Side-chain requirements of an antibody Fv modelled against bacterial thioredoxin

The target is a bacterial thioredoxin, with the sequence: MRDKVIHLSDGDFNTKVLESVKPVLVDFWAEWCGPCKVIAPILDEIAGEYADKLIIGKLNIDNNPETADKYSIRSIPTLGLFKDGELLSKQVGLLSKTELKEFLDKKI

The starting binder is an antibody Fv, with the sequence: VH: EVQLVESGGGLVKPGGSLKLSCAASGFTISRAWMSWVRQTPEKRLELVAHIMKRTNQKYYPDTVKGRFTISRDNAKNTLYLQMSSLKSEDTAMYYCTREEFGIEGMNYWGQGTTLTVSS VL: DIVMTQSHKFMSTSVGDRVSITCKASQDIDGELAWYQQRPGQSPKLLIYSASKRHTGVPDRFTGSGSGTDFTFTISSVQAEDLAVYYCQQSYNDLFTFGGGTKLEIK

Structure prediction before any mutation:
Amino acid sequence: MRDKVIHLSDGDFNTKVLESVKPVLVDFWAEWCGPCKVIAPILDEIAGEYADKLIIGKLNIDNNPETADKYSIRSIPTLGLFKDGELLSKQVGLLSKTELKEFLDKKI
Amino acid sequence: EVQLVESGGGLVKPGGSLKLSCAASGFTISRAWMSWVRQTPEKRLELVAHIMKRTNQKYYPDTVKGRFTISRDNAKNTLYLQMSSLKSEDTAMYYCTREEFGIEGMNYWGQGTTLTVSS
Amino acid sequence: DIVMTQSHKFMSTSVGDRVSITCKASQDIDGELAWYQQRPGQSPKLLIYSASKRHTGVPDRFTGSGSGTDFTFTISSVQAEDLAVYYCQQSYNDLFTFGGGTKLEIK
């Protein structure tokens, strides 16, 4: 099965997110974060449904402290919407699929 | 019980230097977002230094950049603010603060220590 | 720097009244706003974070709302102990900035 969600690191964040021609939704997560596991399958579904409009990436905040600090990630899960090299919006906390689609449709 | 106790304030002439201390208990200082926030005589609150939990990256507003340095001594569980080239507008109550992960705000404050910069 | 503006420096109210304090950001800060209470002679105390979430132990009469640039802090039924200065603060970036404060006076 092809992985629809890209995995990000401090080393490739600029290239894969900031230089992207499509908007990128970044899931900031950690292994110990229970709610992060709940949102993960929702993101897999969104990645398929929004494939022409949006790229979805994941960034582990424990393994990638430079990016986590750069964008001031103070709570997880946090979804950051990036477009044209800038962070447009952060959404903190657990979202339903409906809530996430409303957020994306409003901001893209 | 999280406690933050500031000390080292006093009266200093313009151009002088002073080092503030914040003794922390109830948590490990090396794993925390911490700041120095000052309250002017006009009751305005101003961040003067912030240190990040993960990378120890430090942030200063332009008003104090180059003159103030935030640091921590993990062995003593103590946060410091080294101040130099002090000006009369640096006169304030200085608070040590801590932010807990998941609470997007400074949820612990010390009692403050007063710095007066006067001729 | 992101400028936080509280347009009223003083507000007068009576016990039992509903009072609202406003805070305006100079740019869109999403919901990354906190409210603090400072009673006379005390350090600031966090009441509301993320615009609308009450910190542990904060009474239900304190609420926050808003997003983007316009934020409101409301006390639904003012108590005598609510005599304090109230500050907003943005945490959108790591150079946190505060509003000028609103002093609530009880008649």

Binder residues are marked HC for the heavy chain or LC for the light chain and are numbered sequentially along each; unmarked residues belong to the target. Every structure and binding outcome described here is computed, and none has been measured.

The site comprises a helical stretch from Pro65 to Lys70, a loop from Ser72 to Ile76 with Trp32 and Ile61 nearby, and a strand from Ser89 to Val92. In the starting model, CDR-H2 meets the helix and CDR-L1 the strand, while CDR-H1, CDR-H3 and CDR-L3 surround Arg74. Each step edits the template, meaning the best design so far.

Step 1. HC G102L places a leucine in CDR-H3, where the glycine forms a main-chain hydrogen bond with the backbone of Arg74. Predicted binding is far weaker, and the template is unchanged. The variant cannot be placed reliably on the target. Glycine probably allows a close approach or a backbone conformation that leucine cannot match.

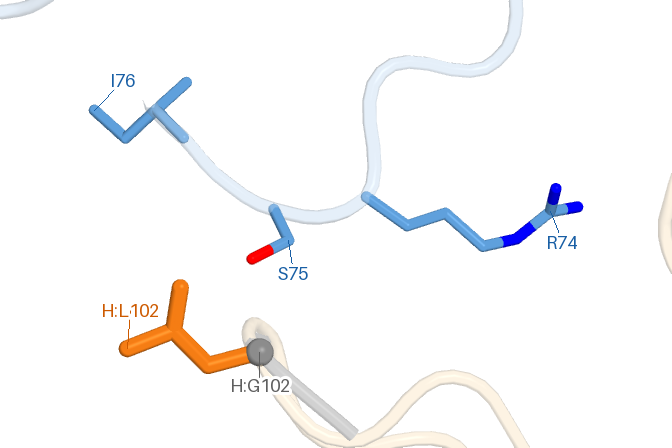
HC G102L beside target Arg74, Ser75 and Ile76, with the old side chain in gray, the new one in orange and the target residues in blue. Throughout, dashed lines are the polar contacts of just the one model drawn; the discussion ignores those that don't recur across predictions.

Step 2. HC F101W enlarges the CDR-H3 ring that lies against Trp32, Ile61, Arg74, Ser75 and Ile76. The edit is predicted to be severely damaging and is discarded. No dependable arrangement of the complex emerges, but a plausible reading is that the indole is too large for this mostly hydrophobic patch.

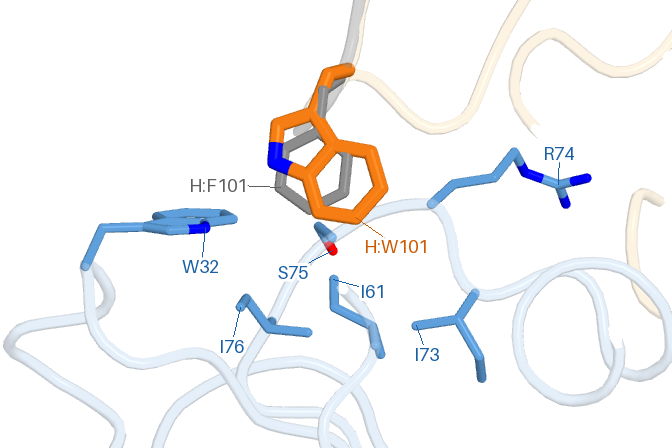
HC F101W among target Trp32, Ile61 and Ile73 to Ile76.

Step 3. LC D94H replaces a CDR-L3 aspartate that hydrogen-bonds to Ser72 and forms a salt bridge with Arg74. The edit is predicted to be tolerated, without gain, so the template keeps aspartate. The histidine rests against Lys70 and Ser72 and hydrogen-bonds to Ser72 and the backbones of Asp69 and Lys70. HC Trp33 gains contact with Ile73, while HC Arg54 loses its bond to that residue's backbone. The gains appear to offset the losses, including that of the salt bridge.

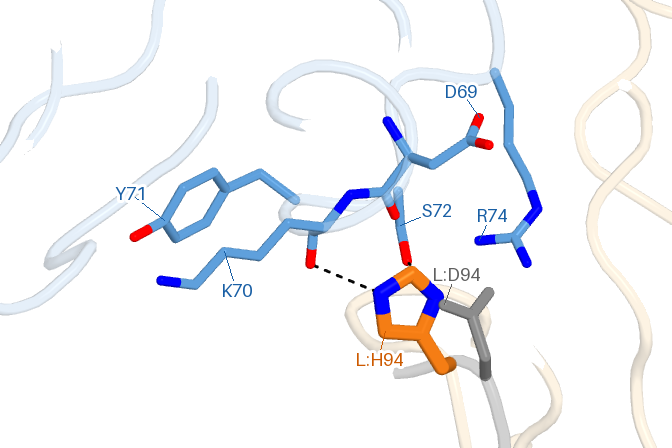
LC D94H with target Asp69, Lys70, Ser72 and Arg74.

Step 4. HC R54G removes a CDR-H2 side chain that lies along Pro65, Ala68 and Asp69, pairs with the Asp69 carboxylate and hydrogen-bonds to the Ile73 backbone. The variant is predicted to bind much more weakly and is set aside. Its position on the target is uncertain. Arginine probably suits this helix by combining a long aliphatic stem with a positive tip, and glycine offers neither.

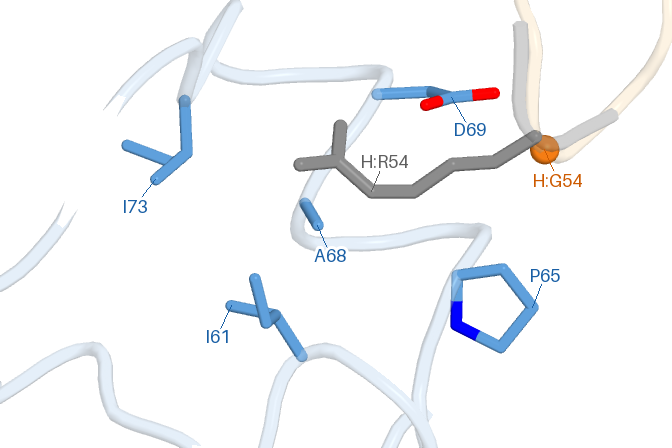
HC R54G with target Pro65, Ala68, Asp69 and Ile73.

Step 5. HC F101I substitutes a branched aliphatic side chain for the ring that contacts Trp32, Ile61 and the Arg74 loop. This is computed to be highly unfavorable, and phenylalanine stays. The model yields no trustworthy interface. Hydrophobicity alone seems insufficient here, perhaps because isoleucine lacks the reach and flat face of a phenyl ring.

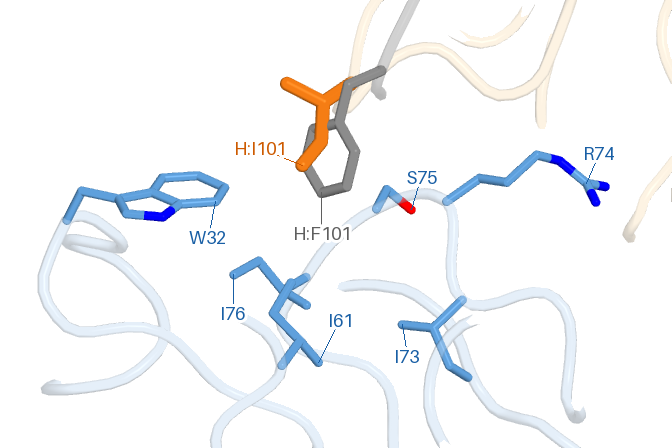
HC F101I near target Trp32, Ile61 and Ile73 to Ile76.

Step 6. LC D30N neutralizes a CDR-L1 aspartate that sits against Ser89 and hydrogen-bonds to it and to the Lys90 backbone. Predicted binding is weaker, so the edit is dropped. Asparagine keeps only the bond to Lys90. Elsewhere, HC Glu104 gains a hydrogen bond to Ser75, but HC Arg54 loses Ala68 and Ile73. A carboxylate is likely the better acceptor for the Ser89 hydroxyl.

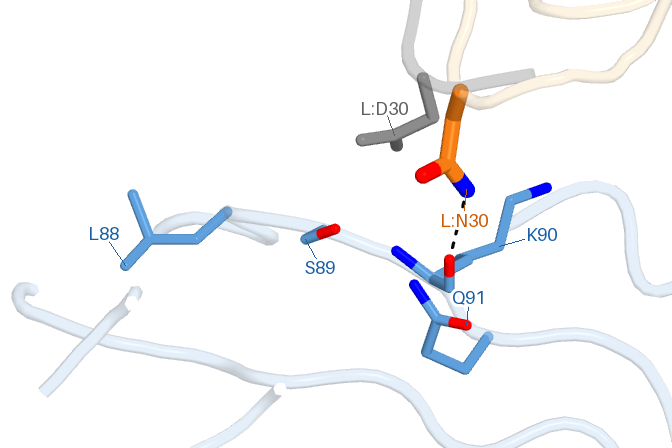
LC D30N alongside target Leu88, Ser89, Lys90 and Gln91.

Step 7. HC F101G deletes the side chain that covers Trp32, Ile61 and Arg74 to Ile76. A large loss of binding is predicted, and the template stands. No binding mode can be assigned with confidence. Together with the tryptophan and isoleucine results, this suggests that the patch selects for the particular size and shape of phenylalanine.

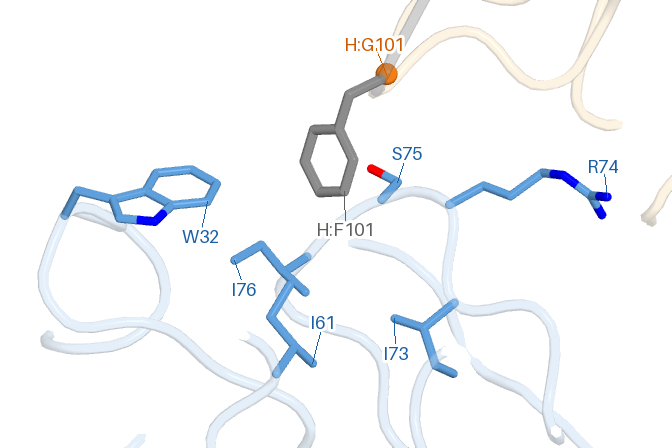
HC F101G laid onto the template's pose, with target Trp32, Ile61 and Ile73 to Ile76.

Step 8. HC H50E introduces an acid in CDR-H2, where the histidine only grazes Arg74. The edit is computed to be unfavorable and is not retained. The glutamate does form a salt bridge with Arg74, and HC Trp33 gains contact with Ser72, but the LC Ser91 backbone loses its hydrogen bond to Arg74. With HC Glu99 and LC Asp94 already paired to that arginine, another carboxylate may cost more in repulsion and desolvation than it returns.

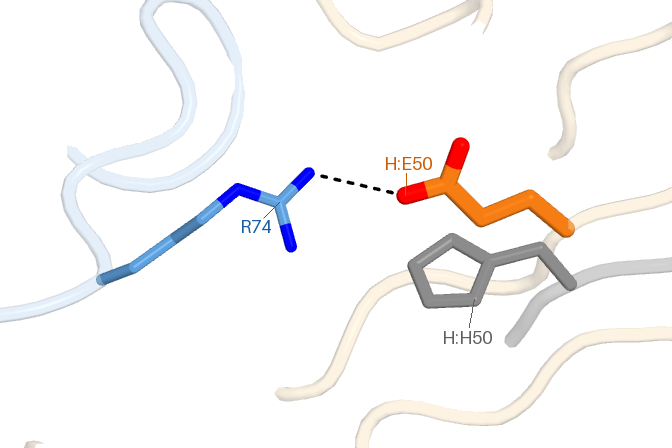
HC H50E next to target Arg74.

Step 9. HC R54P puts proline in place of the arginine that spans Pro65, Ala68, Asp69 and the Ile73 backbone. Predicted binding is much weaker, leaving the template as it is. The modelled complex is too uncertain to interpret. Like glycine, proline cannot supply the charge or reach of arginine, and it may also distort CDR-H2.

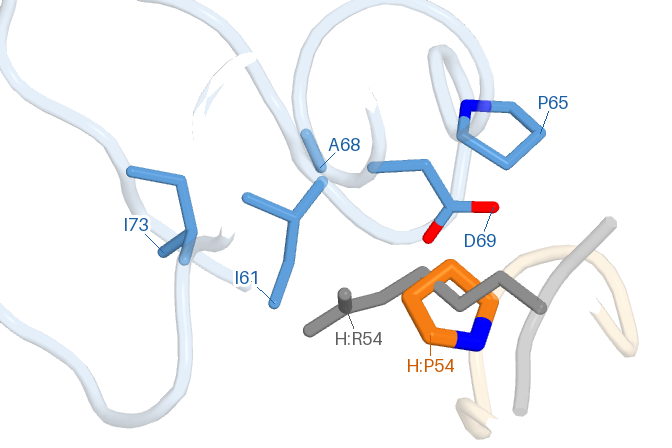
HC R54P with target Pro65, Ala68, Asp69 and Ile73.

Step 10. LC D94G strips away the carboxylate that engages Ser72 and Arg74. Predicted binding is about the same, and the edit is not carried forward. Glycine makes only marginal contact with either residue. HC Met52 now touches Arg74, while the LC Ser91 backbone loses its bond to it. As in step 3, the salt bridge from this position seems to contribute little on balance.

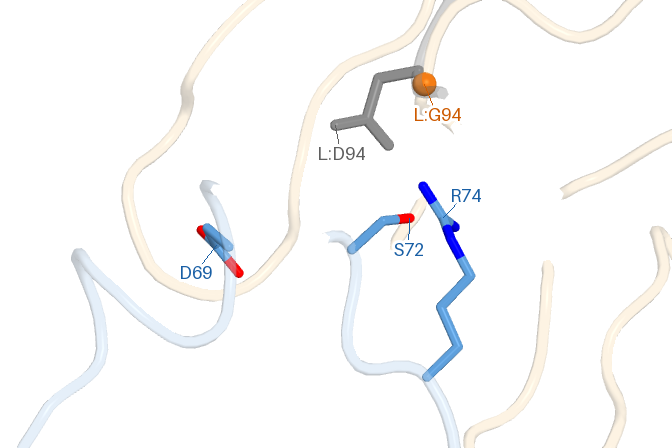
LC D94G with target Asp69, Ser72 and Arg74.

Step 11. HC M52Y exchanges a CDR-H2 methionine resting on Asp69 for tyrosine. The variant is predicted to bind more weakly, so methionine remains. Tyrosine keeps the Asp69 contact and adds packing and a hydrogen bond at Ser72. New hydrogen bonds also join HC Glu104 to Ser75 and LC Ser91 to Arg74. However, LC Asp94 loses its salt bridge, and HC Arg54 loses Ala68 and Ile73, as in step 6. The rigid ring may gain its contacts by unseating that neighboring arginine.

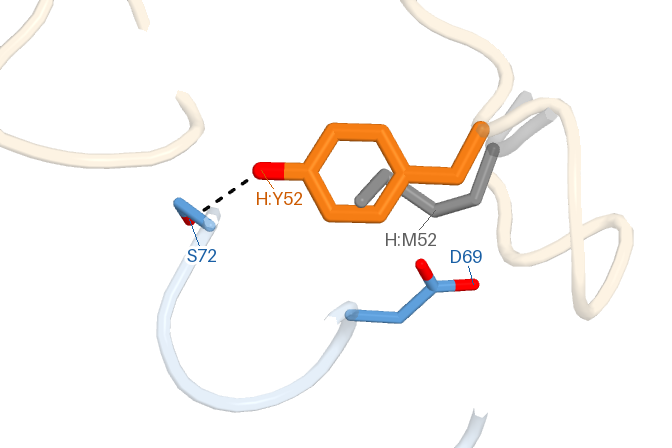
HC M52Y beside target Asp69 and Ser72.

Step 12. HC T55P alters a CDR-H2 threonine that touches Pro65 and Asp69 and hydrogen-bonds to Asp69 through both backbone and side chain. The edit is predicted to be strongly damaging and is rejected. The prediction does not settle on a reliable complex. Proline has neither an amide hydrogen nor a hydroxyl, so it presumably leaves Asp69 without these donors.

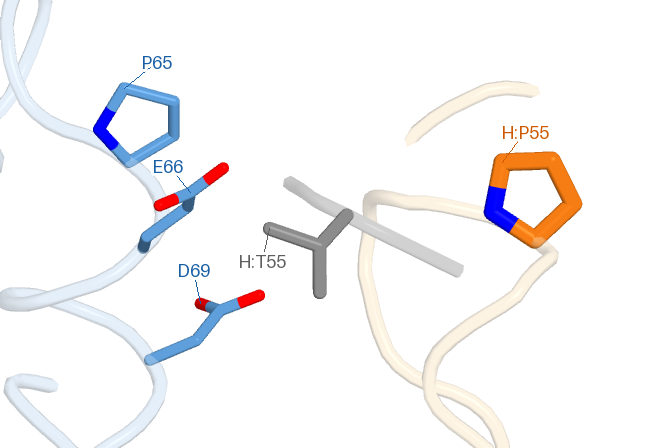
HC T55P superimposed on the template's pose, with target Pro65, Glu66 and Asp69.

Step 13. HC T55H places an imidazole where the same threonine meets Pro65 and bonds to Asp69. The result is computed to be very unfavorable, and threonine is kept. No credible placement is obtained. Because histidine retains the backbone amide, the outcome points to the small size or the hydroxyl of threonine as an important feature.

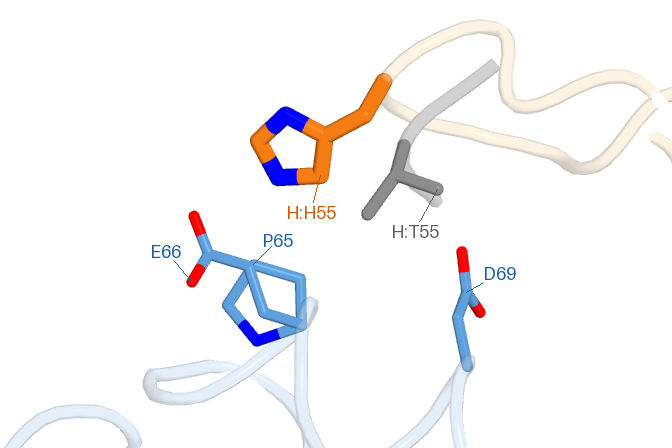
HC T55H laid onto the template's pose, with target Pro65, Glu66 and Asp69.

Step 14. LC E32H replaces the CDR-L1 glutamate that forms a salt bridge with Lys90. Predicted binding is stronger, and the variant becomes the template. Histidine lies against Lys90 and hydrogen-bonds to its backbone, while the LC Tyr92 backbone gains a hydrogen bond to the same lysine. Close packing and directed bonds along this strand may be worth more than a charge pair with a flexible side chain.

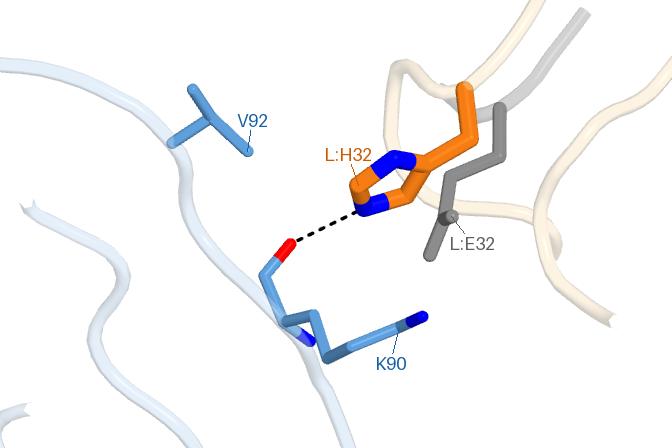
LC E32H with target Lys90 and Val92.

Step 15. LC Y92L changes a CDR-L3 tyrosine that leans on Lys90 and bonds to it through the main chain. The edit is predicted to be advantageous and joins LC E32H in the template. Leucine preserves the backbone hydrogen bond but gives up the packing. No new contact appears, so the contacts do not explain the improvement.

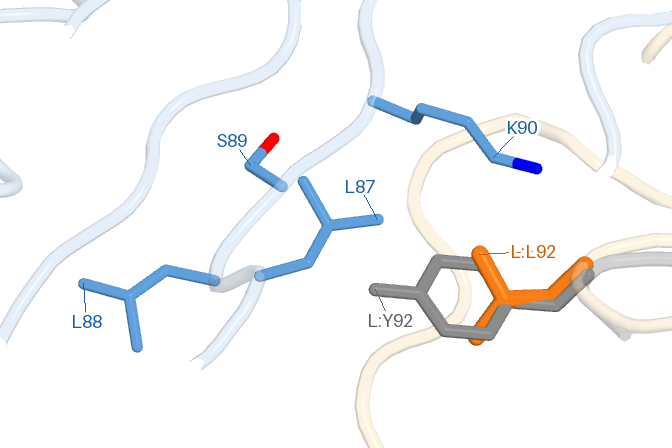
LC Y92L alongside target Leu87, Leu88, Ser89 and Lys90.

Step 16. HC T55K substitutes lysine for the threonine, which in the current template contacts Pro65, Glu66 and Asp69 and still hydrogen-bonds to Asp69. This variant is predicted to bind far more weakly and is abandoned. Lysine reaches Glu66 and forms a salt bridge there, but its position no longer engages Pro65 or Asp69. The new charge pair appears a poor substitute for the compact grip on Asp69, consistent with the proline and histidine results.

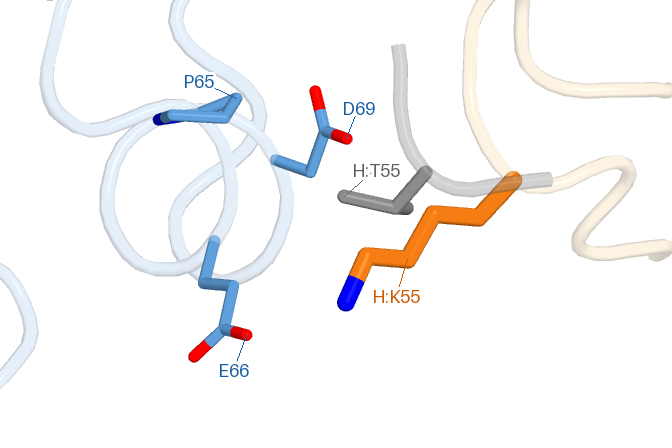
HC T55K with target Pro65, Glu66 and Asp69.

Step 17. LC D94N converts to an amide the aspartate that hydrogen-bonds to Ser72 and pairs with Arg74. The variant is predicted to bind more tightly and is adopted as the template. Asparagine hydrogen-bonds to Ser72, Arg74 and the Asp69 backbone, and HC His50 gains a hydrogen bond to Arg74. The amide may relieve crowding of negative charge while still bonding to the arginine, which histidine and glycine do not do, although those edits are made on an earlier template.

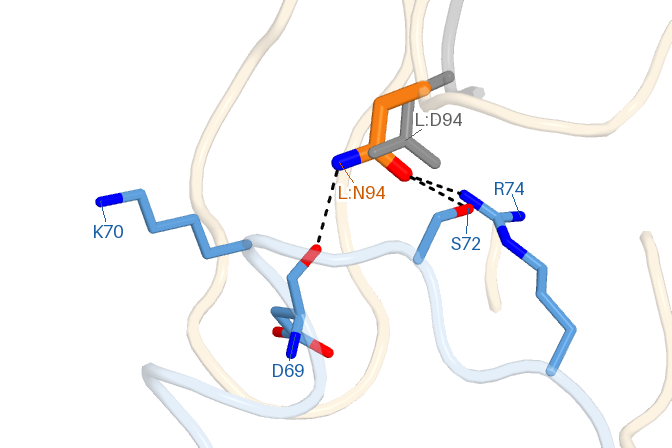
LC D94N with target Asp69, Lys70, Ser72 and Arg74.

The best design overall carries LC E32H, LC Y92L and LC D94N, and has the sequence: VH: EVQLVESGGGLVKPGGSLKLSCAASGFTISRAWMSWVRQTPEKRLELVAHIMKRTNQKYYPDTVKGRFTISRDNAKNTLYLQMSSLKSEDTAMYYCTREEFGIEGMNYWGQGTTLTVSS VL: DIVMTQSHKFMSTSVGDRVSITCKASQDIDGHLAWYQQRPGQSPKLLIYSASKRHTGVPDRFTGSGSGTDFTFTISSVQAEDLAVYYCQQSLNNLFTFGGGTKLEIK

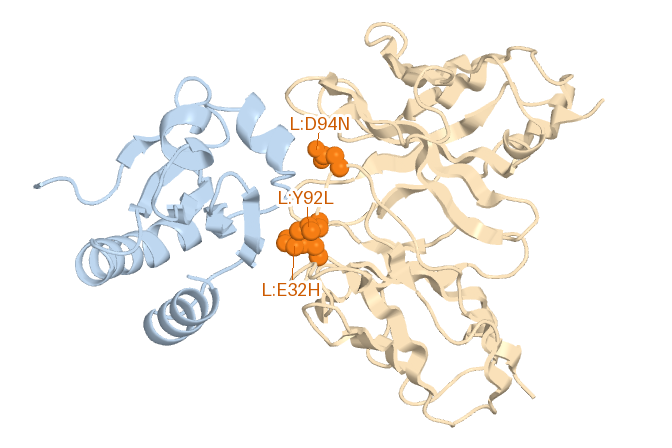
The whole final complex, with the target in pale blue, the binder in pale orange and the side chains that differ from the start as orange spheres.

Its predicted binding is far stronger than that of the starting design, and its interface is modelled with confidence. The heavy chain sequence is unchanged. In this model LC Asp28 also forms a salt bridge with Lys107, and LC Asp30 adds a hydrogen bond to Gln91.

The predictions favor a binder anchored by closely fitted heavy chain residues. These are a phenyl ring at HC 101 for the patch formed by Trp32, Ile61 and Ile76, glycine at HC 102 against the Arg74 backbone, and arginine at HC 54 with threonine at HC 55 to hold Asp69. Every replacement tried at these positions is predicted to be severely damaging, whether larger, smaller or more rigid. At HC 52, flexible methionine is preferred to tyrosine.

The light chain offers more room for adjustment. Along the target strand, the predictions favor aspartate at LC 30 for Ser89, histidine at LC 32 for Lys90, and leucine over tyrosine at LC 92. Around Arg74, where HC Glu99 already supplies a salt bridge, they favor neutral hydrogen-bonding partners, namely asparagine at LC 94 and histidine at HC 50. They argue against adding further acid around that arginine, and against gaining a new contact at the expense of the existing hold on the helix around Asp69.